# Fitting a Two-Helix Minibinder to TsaE

## The target and its site

The target is the tRNA threonylcarbamoyladenosine biosynthesis protein TsaE from Pseudomonadota, in a sequence that may cover only one domain. In bacteria, TsaE is an ATPase that helps install the threonylcarbamoyladenosine modification on certain tRNAs.

Target sequence: MRLAVNSPEEMEAFAGSCAQSLPAGFNLYLQGELGAGKTTFVRGVLRGLGYRGIVKSPTYTLVEYYRIADRDIYHLDLYRLAAATELDDIGCRDYFDGLAVCLVEWPERGRGCLPEPDLLIDIAINRSRRDLDCRARTAAGEKYLQRLSASYPDPVYS

The site combines helix and loop surfaces with one strand residue. Its helices offer Pro8, Glu9, Glu12, Thr39, Thr40, Arg43 and Arg47, and the strand offers Asp77. The loops supply Leu34, Gly35, Ile54 to Ser57, Thr59 to Thr61, Tyr79, Arg80 and Trp106. Acidic, basic and aromatic groups therefore sit close together.

The binder is a 76-residue minibinder that meets the target with two helices.

Starting design: GMSREEAREEIEELIKYFLYHLEDQFREFIRALAEKLKTGDAKEVKDFIKEYIDFFEDMFFEHLRLLLDVIKKAAQ

The two are predicted to dock like this:
């Protein structure tokens, strides 16, 4: 599934739509350079789930935790990771328990120590536009992406 | 040891990331503060501000730790 957004507001709106059908235990990974909109997307997901507090950036804390209704959400940012094996040292595997939703920025820094994502979103910068390439990596991801694609007019699917 | 050029490049990257997240988090704070001012009493507003100051302090100190680590590697 491919789409474009032209503002942070459109990114948050898309992310809000993504939030409406998130399964339990879903792993969503975000790739893109600094300023691509990864944190904006996560903010949109959390707000779409009903969170009204401050969405704190985990760039320096590694993880931020949210309990929204009866759902556990972990927001990870692996930017400052010196080595992927640090994830094992801090017990990161406990977050990927099949029940909590995990939203991971900079997943490439955790390669070899992260599970496969259900969905991978690549965000490319083109001036004010962001081009999103959403790719399913599991059967759960494929089912989710089919539901998401059905709710967007004129999606580019590949 | 890290070379001087390698240290400079790493420091520049760390500063860019810090400034980006500092700006993003401050905009989020201003949005949330505006909401709090519409509905919260003076104590709720003060407690909200204190919580955010503590968060900014933690973020800033962690950034300084990362910078210090680079400086130490370059001084070896």
């Amino acid at each position: 599934m491919r789409l474009a957004v032209n503002s942070p507001e459109e990114m948050e709106a898309f992310a809000g739509s993504c939030a409406q059908s998130l399964p339990a235990g879903f792993n969503l990974y975000l790739q893109g350079e600094l300023g691509a909109g990864k944190t904006t997307f996560v903010r949109g997901v959390l707000r779409g789930l009903g969170y009204r507090g401050i969405v704190k950036s985990p760039t320096y804390t590694l993880v931020e935790y949210y309990r929204i209704a009866d759902r556990d959400i972990y927001h990870l940012d692996l930017y400052r990771l010196a080595a992927a094996t640090e994830l094992d040292d801090i017990g990161c595997r406990d977050y990927f328990d099949g029940l909590a939703v995990c939203l991971v920025e900079w997943p490439e820094r955790g390669r070899g120590c992260l599970p496969e994502p259900d969905l991978l979103i690549d965000i490319a910068i083109n001036r004010s536009r962001r081009d999103l390439d959403c790719r399913a990596r599991t059967a759960a991801g494929e089912k989710y992406l089919q539901r998401l694609s059905a709710s967007y007019p004129d999606p580019v699917y590949s | 040891g890290m070379s001087r050029e390698e240290a400079r490049e790493e420091i520049e990257e760390l500063i860019k990331y810090f400034l980006y997240h500092l700006e993003d988090q401050f905009r989020e704070f201003i949005r949330a503060l505006a909401e709090k001012l519409k509905t919260g009493d003076a104590k709720e507003v003060k407690d909200f501000i204190k919580e955010y100051i503590d968060f900014f302090e933690d973020m800033f100190f962690e950034h300084l730790r990362l910078l210090l680590d680079v400086i130490k590697k370059a001084a070896q």

On binder helix 1, Tyr17 lies against target Leu34, Tyr79 and Trp106, His21 hydrogen-bonds to Ser57 and Thr59, and Asp24 and Glu28 form salt bridges with the target's arginines. Binder helix 2 covers Ile54, Lys56, Tyr60 and Arg80. All structures here are computed models, and the binding outcomes are likewise predictions of interface quality, without experimental support.

## Y17K, Y20A and E28Y

This variant changes three helix 1 residues of the starting design, which is the first running best: Y17K, Y20A and E28Y. It comes out far behind in the prediction, so none of the swaps is kept. Tyr17 covers target Leu34, Tyr79 and Trp106; Tyr20 touches Leu34 and Gly35; Glu28 pairs with Arg43 and Arg47. The new side chains have no dependable placement in the model. Losing two aromatic rings and an acid at once may be too much for this background, but the three effects cannot be separated.

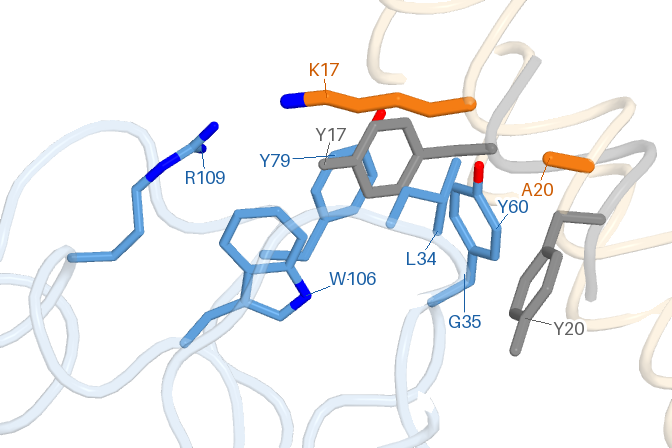
Close-up of Y17K and Y20A, with the old side chains in gray, the new ones in orange, and target residues including Leu34, Gly35, Tyr79 and Trp106 in blue. Dashes in these pictures mark polar contacts in a single prediction; the text counts only contacts that most of the models share.

## D24E and F55I

Here D24E on helix 1 is joined by F55I on helix 2. Predicted binding is weaker, and the starting design remains the running best. Asp24 forms a salt bridge with target Arg43, while Phe55 rests on Lys56. Neither replacement is placed reliably, so the contacts do not settle the cause. Glutamate keeps the negative charge, whereas isoleucine gives up an aromatic ring beside a lysine, which may be part of the cost.

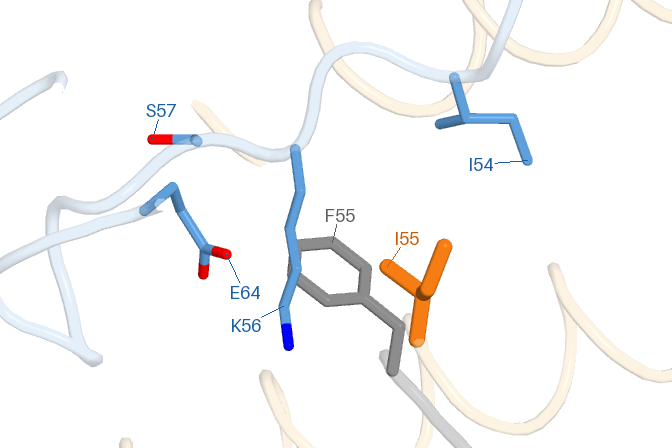
Close-up of F55I near target residues Ile54, Lys56 and Ser57.

## H21Y and R31E

The next variant pairs two helix 1 swaps, H21Y and R31E. Its predicted affinity falls, and neither swap is carried forward. His21 hydrogen-bonds to target Ser57 and Thr59; Tyr21 still touches both, and reaches Leu34 as well, but without those hydrogen bonds. Arg31 lies along Arg47 despite their matching charges, and Glu31 holds no lasting contact with the target. The lost polar contacts at position 21 offer a plausible reason, though R31E may contribute.

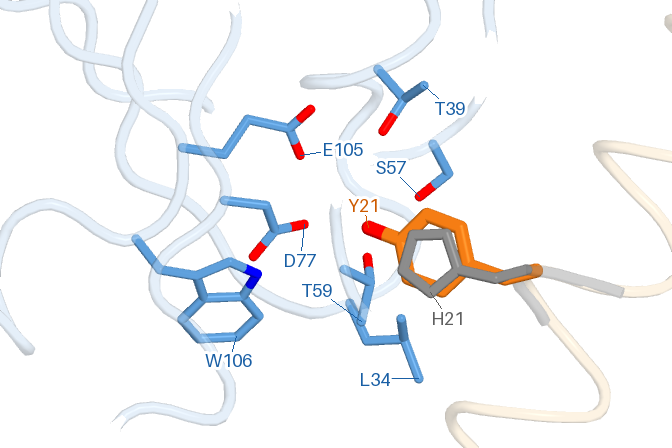
Close-up of H21Y near target residues Leu34, Ser57 and Thr59.

## F18V, H21Y and E62V

H21Y appears again, now with F18V on helix 1 and E62V on helix 2. The variant is predicted to weaken binding by a large margin, so the running best stands. In that design, Phe18 lies against target Tyr60 and its backbone hydrogen-bonds to the same residue. Glu62 also touches Tyr60 and forms a salt bridge with Arg80. No replacement has a trustworthy position. Valine cannot supply the charge that Glu62 offers Arg80, which may explain part of the drop.

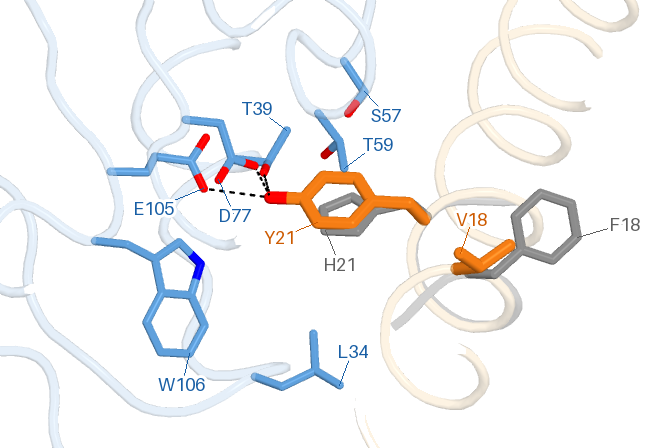
Close-up of H21Y and F18V near target residues Leu34, Ser57 and Thr59.

## Y17W, A32L and E62L

This variant enlarges two helix 1 side chains, with Y17W and A32L, and replaces an acid on helix 2 with E62L. In the prediction it comes out level with the running best, and the swaps are not adopted. The binder settles in a different pose: Trp17 now meets Ser7, Pro8, Met11, Gly37, Thr40, Ser128 and Arg130, and hydrogen-bonds to the backbone of Ser128. Leu32, replacing an alanine that only grazed Ile54, contacts Tyr60 and Thr61, while Leu62 moves to Ile125. With the whole binder shifted, the result says little about any single position in the original pose.

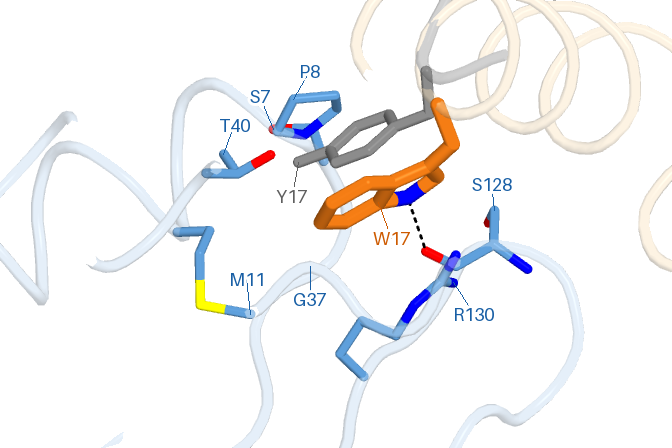
Close-up of Y17W, with the old binder laid onto the new pose, near target residues Pro8, Met11, Thr40, Ser128 and Arg130.

## D24I and R31Y

Two charged helix 1 residues become uncharged through D24I and R31Y. Predicted affinity falls sharply, and the starting design is retained. Asp24 is the salt-bridge partner of target Arg43, and Arg31 lies along Arg47. The replacements cannot be placed with confidence. Isoleucine has no charge to offer Arg43, a likely contributor, although R31Y changes at the same time.

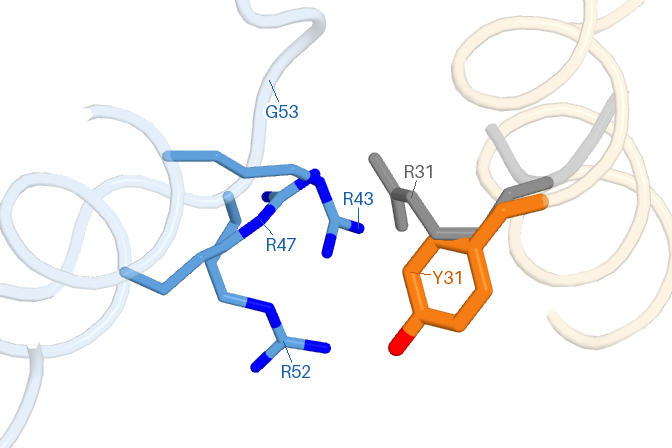
Close-up of R31Y near target residues Arg43 and Arg47.

## Y17K and H21D

The helix 1 swaps Y17K and H21D are made together. Predicted binding is stronger, and both enter the running best. Tyr17 met target Leu34, Tyr79 and Trp106; Lys17 keeps Tyr79, adds a hydrogen bond to Thr59 and forms a salt bridge with Asp77. Asp21 keeps the hydrogen bond to Thr59 that His21 made, but not the one to Ser57. The new charge pairing with Asp77 probably helps, though the pair does not show how much each swap contributes.

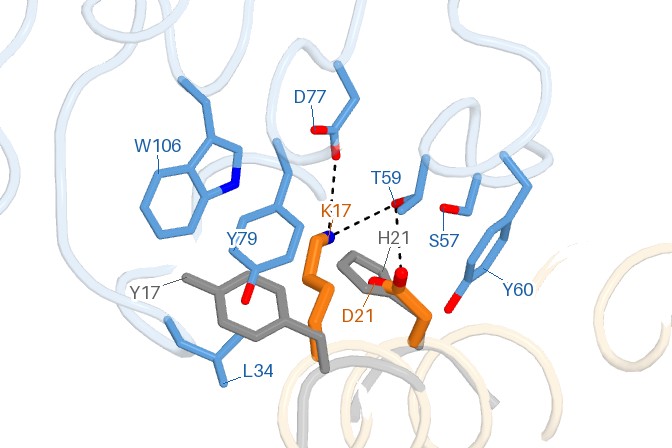
Close-up of Y17K and H21D near target residues Leu34, Ser57, Thr59, Asp77 and Tyr79.

## L14M, L66F and A74F

Three swaps are added to the new running best: L14M on helix 1, with L66F and A74F on helix 2. The variant comes out far ahead in the prediction, and all three are carried forward. Leu14 only grazed target Tyr79, whereas Met14 reaches Tyr60, Tyr79 and Arg80. Phe66 stays on Tyr60 and Arg80, as Leu66 did, but with an aromatic ring. Position 74 has no stable target contact before or after. Elsewhere, Glu13 gains a hydrogen bond to Tyr79, and Lys17 gains one to Ser57. Fuller nonpolar and aromatic cover around Tyr60 and Tyr79 may account for the rise, but the shares of the three swaps remain unknown.

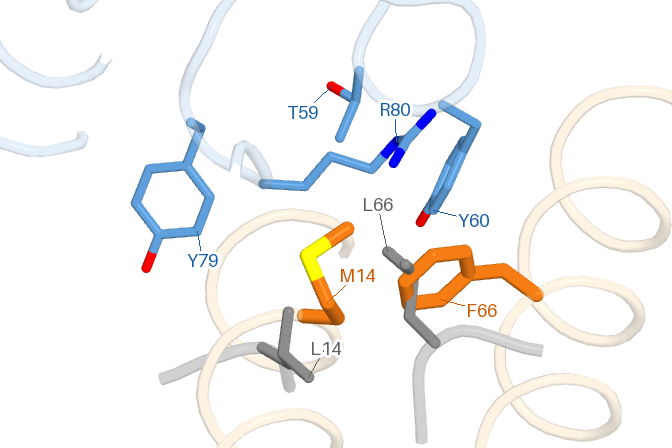
Close-up of L14M and L66F near target residues Tyr60, Tyr79 and Arg80.

## K16A and Y20A

K16A and Y20A trim two neighboring helix 1 side chains. Predicted affinity is essentially unchanged, and the running best keeps Lys16 and Tyr20. Lys16 rests on target Leu34, which Ala16 only skims. Tyr20 touches Leu34 and Gly35, and Ala20 retains just the leucine. Asp24 gains contact with Thr39, while Glu13 loses its hydrogen bond to Tyr79. The larger side chains seem to add little here, perhaps because Leu34 remains partly covered without them.

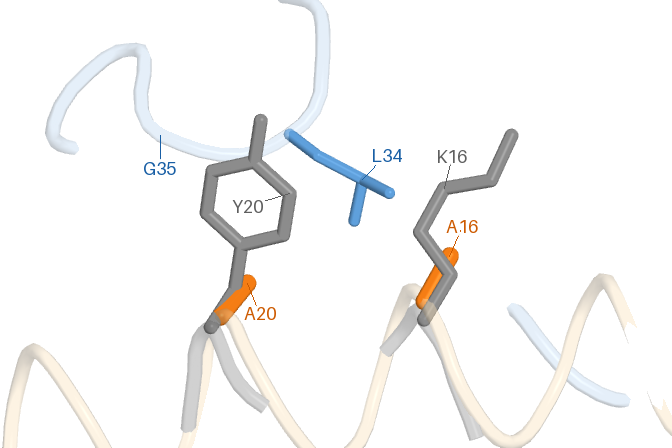
Close-up of Y20A and K16A near target residues Leu34 and Gly35.

## R27D and E28Y

This variant combines R27D with E28Y, both on helix 1. It is predicted to strengthen binding, and both swaps join the running best. Glu28 forms a salt bridge with target Arg47 and touches Arg43, but it also sits near the like-charged Glu12. Tyr28 stays against both arginines and hydrogen-bonds to Arg47. Position 27 makes only slight contact with Pro8 throughout. Nearby, Asp24 gains a hydrogen bond to Thr40, and Arg31 moves from Arg47 toward Glu9. Removing the negative charge beside Glu12 may help, though R27D cannot be ruled out as a contributor.

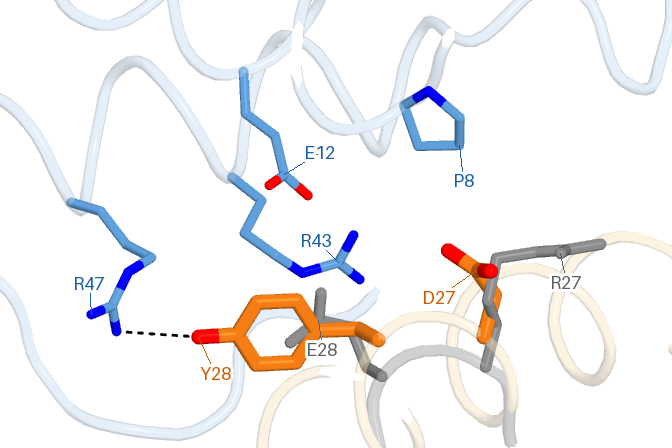
Close-up of E28Y and R27D near target residues Pro8, Glu12, Arg43 and Arg47.

## E13D and I71V

Two conservative swaps follow, E13D on helix 1 and I71V on helix 2. The prediction shows no real difference, and neither is adopted. Glu13 touches target Tyr79 and hydrogen-bonds to it through both side chain and backbone; Asp13 keeps the contact and a hydrogen bond, but the backbone one is gone. Position 71 has no stable target contact in either form. Aspartate retains the acid, which may be why so little changes.

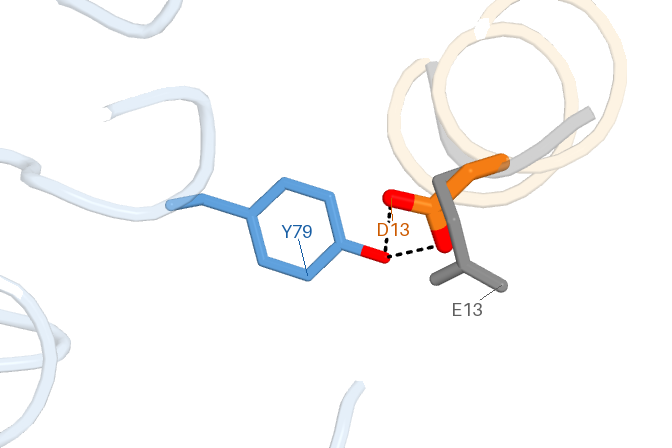
Close-up of E13D near target residue Tyr79.

## E13W, M14I and K17R

Three helix 1 residues facing the Tyr79 region change together: E13W, M14I and K17R. Predicted binding is much weaker, leaving the running best in place. Trp13 still touches target Tyr79 but makes neither of Glu13's hydrogen bonds. Ile14 only skims Tyr60 and Arg80, where Met14 had firm contact with both and with Tyr79. Arg17 preserves the Asp77 salt bridge and the hydrogen bonds to Ser57 and Thr59, yet leaves Leu34 and Tyr79. A new salt bridge from Glu10 to Arg80 does not make up the difference. The loss of polar and nonpolar contact around Tyr79 is a reasonable explanation for the group, not for any one swap.

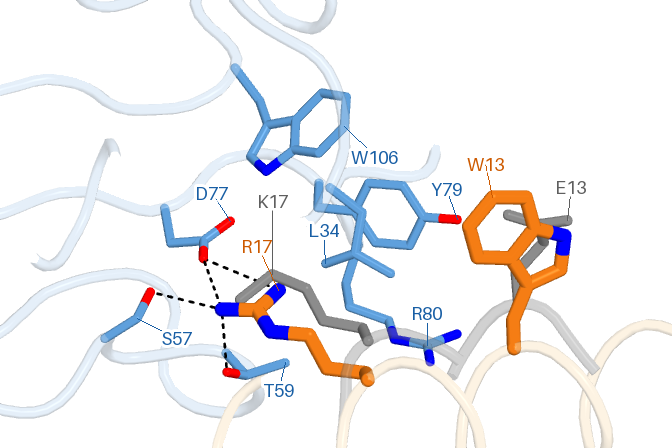
Close-up of K17R and E13W near target residues Leu34, Asp77, Tyr79 and Arg80.

## F18I and F55I

F18I on helix 1 is tested with F55I on helix 2. The variant falls far behind in the prediction, and both phenylalanines stay. Phe18 now only brushes target Tyr60, and Ile18 has no lasting contact. Phe55 lies on Ile54 and Lys56, while Ile55 keeps only Ile54. Contacts from Glu13 to Tyr79, Met14 to Tyr60 and Tyr28 to Arg47 also disappear. Losing the aromatic ring beside Lys56 may matter, but the direct contacts alone do not explain so large a fall.

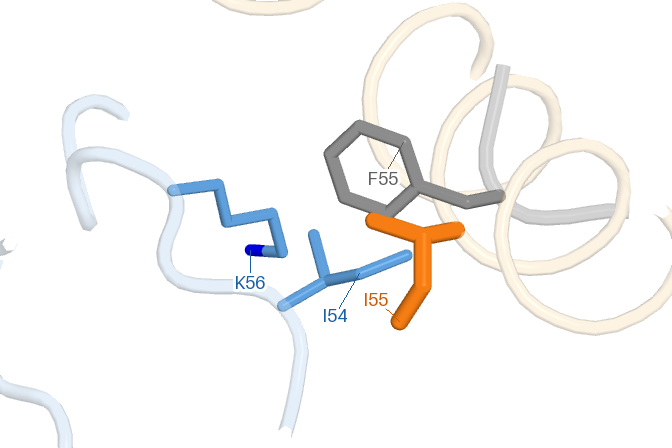
Close-up of F55I near target residues Ile54 and Lys56.

## E13R, D24V and D27S

This variant removes three acids from helix 1 through E13R, D24V and D27S. Its predicted affinity drops heavily, and the running best is unchanged. Glu13 hydrogen-bonds to target Tyr79; Asp24 contacts Thr39, hydrogen-bonds to Thr40 and forms a salt bridge with Arg43; Asp27 only skims Pro8. None of the replacements can be located reliably. Losing the negative charge opposite Arg43 is a plausible part of the cause, but E13R changes another contact residue at the same time.

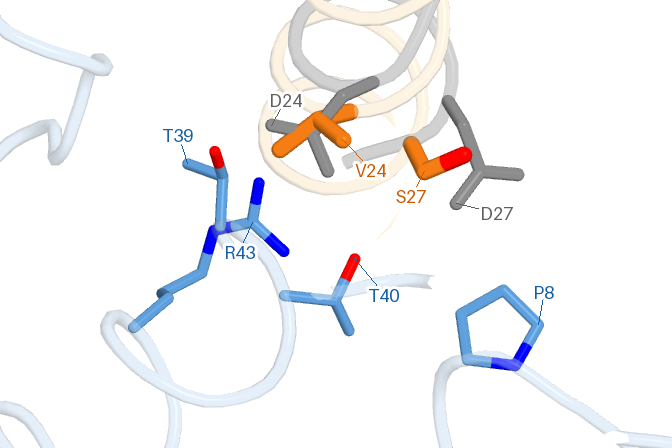
Close-up of D24V and D27S near target residues Pro8, Thr39, Thr40 and Arg43.

## K17H and F66Y

K17H on helix 1 is paired with F66Y on helix 2. The pair comes out behind in the prediction and is not kept. His17 still touches target Leu34, Thr59 and Tyr79 and hydrogen-bonds to Asp77, but the salt bridge and the hydrogen bonds to Ser57 and Thr59 are lost. Tyr66 covers Tyr60 and Arg80 just as Phe66 does. The weaker polar network at position 17 may be responsible, although the added hydroxyl at position 66 could also carry a cost.

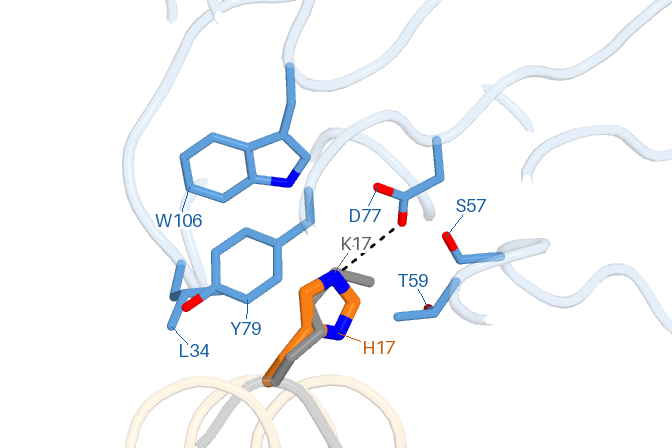
Close-up of K17H near target residues Leu34, Ser57, Thr59, Asp77 and Tyr79.

## K17H, F18W and F66Y

The previous pair returns with one addition, giving K17H, F18W and F66Y. Predicted binding is far weaker than that of the running best, which stays as it is. His17 no longer hydrogen-bonds to target Asp77, Trp18 finds no stable contact, and Tyr66 gains a hydrogen bond to Arg80. Glu13 and Met14 lose contact with Tyr79. Since the pair without F18W shows a smaller drop, the larger tryptophan probably adds to the damage.

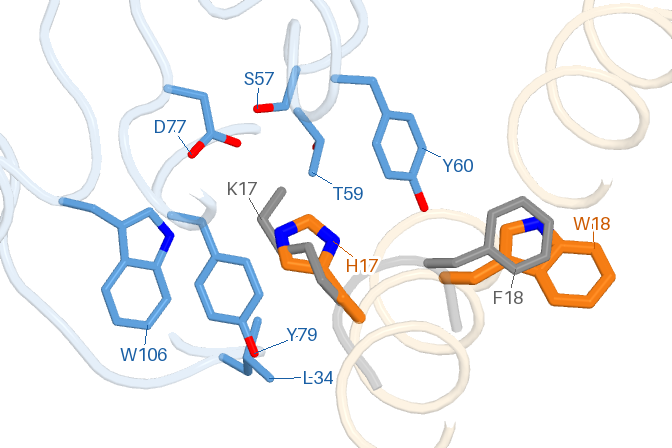
Close-up of K17H and F18W near target residues Leu34, Ser57, Thr59, Tyr60 and Asp77.

## K17R and F18Y

K17R and F18Y change adjacent helix 1 residues. The variant is predicted to weaken binding greatly, and neither swap is adopted. Arg17 keeps the salt bridge with target Asp77, the hydrogen bonds to Ser57 and Thr59, and contact with Tyr79, but gives up Leu34. Tyr18 loses Phe18's slight touch on Tyr60, and Met14 no longer meets Tyr79 or Arg80. Since position 17 keeps its charge, the added polarity at position 18 may matter, but the contacts do not establish it.

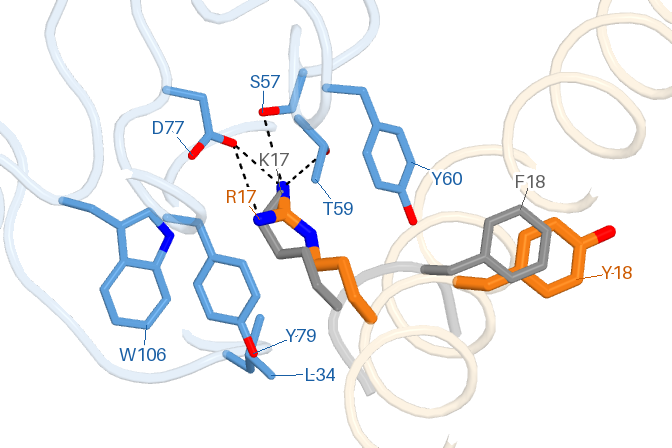
Close-up of K17R and F18Y near target residues Leu34, Thr59, Tyr60, Asp77 and Tyr79.

## The final design

The overall best is the running best formed by R27D and E28Y on top of the earlier gains. It carries L14M, Y17K, H21D, R27D, E28Y, L66F and A74F, and comes out far ahead of the starting design in the prediction.

Final design: GMSREEAREEIEEMIKKFLYDLEDQFDYFIRALAEKLKTGDAKEVKDFIKEYIDFFEDMFFEHLRFLLDVIKKFAQ

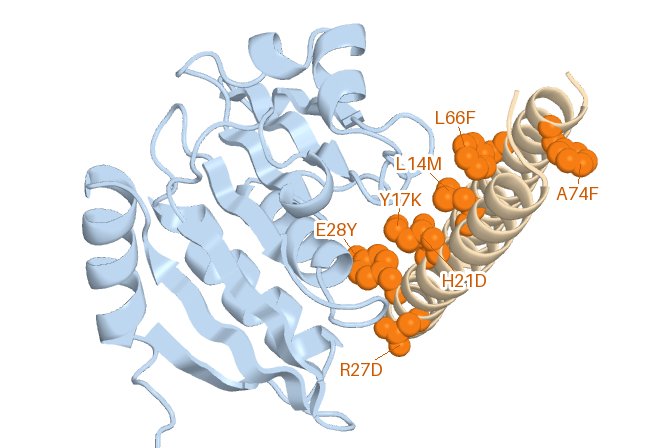
The whole final complex, with the target in pale blue, the binder in pale orange, and the side chains that differ from the starting design as orange spheres.

## What this target wants from a binder

The predictions favor a helix 1 whose charges match the target's mixed surface. Lysine at binder position 17 suits Asp77, Ser57 and Thr59 while still covering Leu34 and Tyr79; histidine and arginine both trail there, always alongside other swaps. Aspartate at 24 faces Arg43, and glutamate, isoleucine and valine all fall behind in combination, so charge alone may not be enough. At 21, aspartate arrives with a gain, while tyrosine falls behind in both its variants.

Around Tyr60, Tyr79 and Arg80, the predictions favor methionine at 14, phenylalanine at 66 and an acid at 13. Glutamate and aspartate at 13 appear interchangeable, whereas the variants with tryptophan or arginine fall far behind. Phenylalanine at 55 suits Ile54 and Lys56, and both variants with isoleucine there lose ground.

Tyrosine at 28 suits Arg43 and Arg47 without placing a negative charge near Glu12. Its benefit is tied to R27D, and E28Y also appears in a triple swap that fares badly in the original background, as does Y17K. Context matters as much as the residue.

Positions 16 and 20 tolerate alanine together. Position 18 is the caution: valine, isoleucine, tryptophan and tyrosine all appear in variants that fall far behind, though Phe18 hardly touches the target in the final design. The predictions favor leaving it alone, avoiding the loss of acids opposite Arg43 and Tyr79, and preserving the contacts around Tyr79.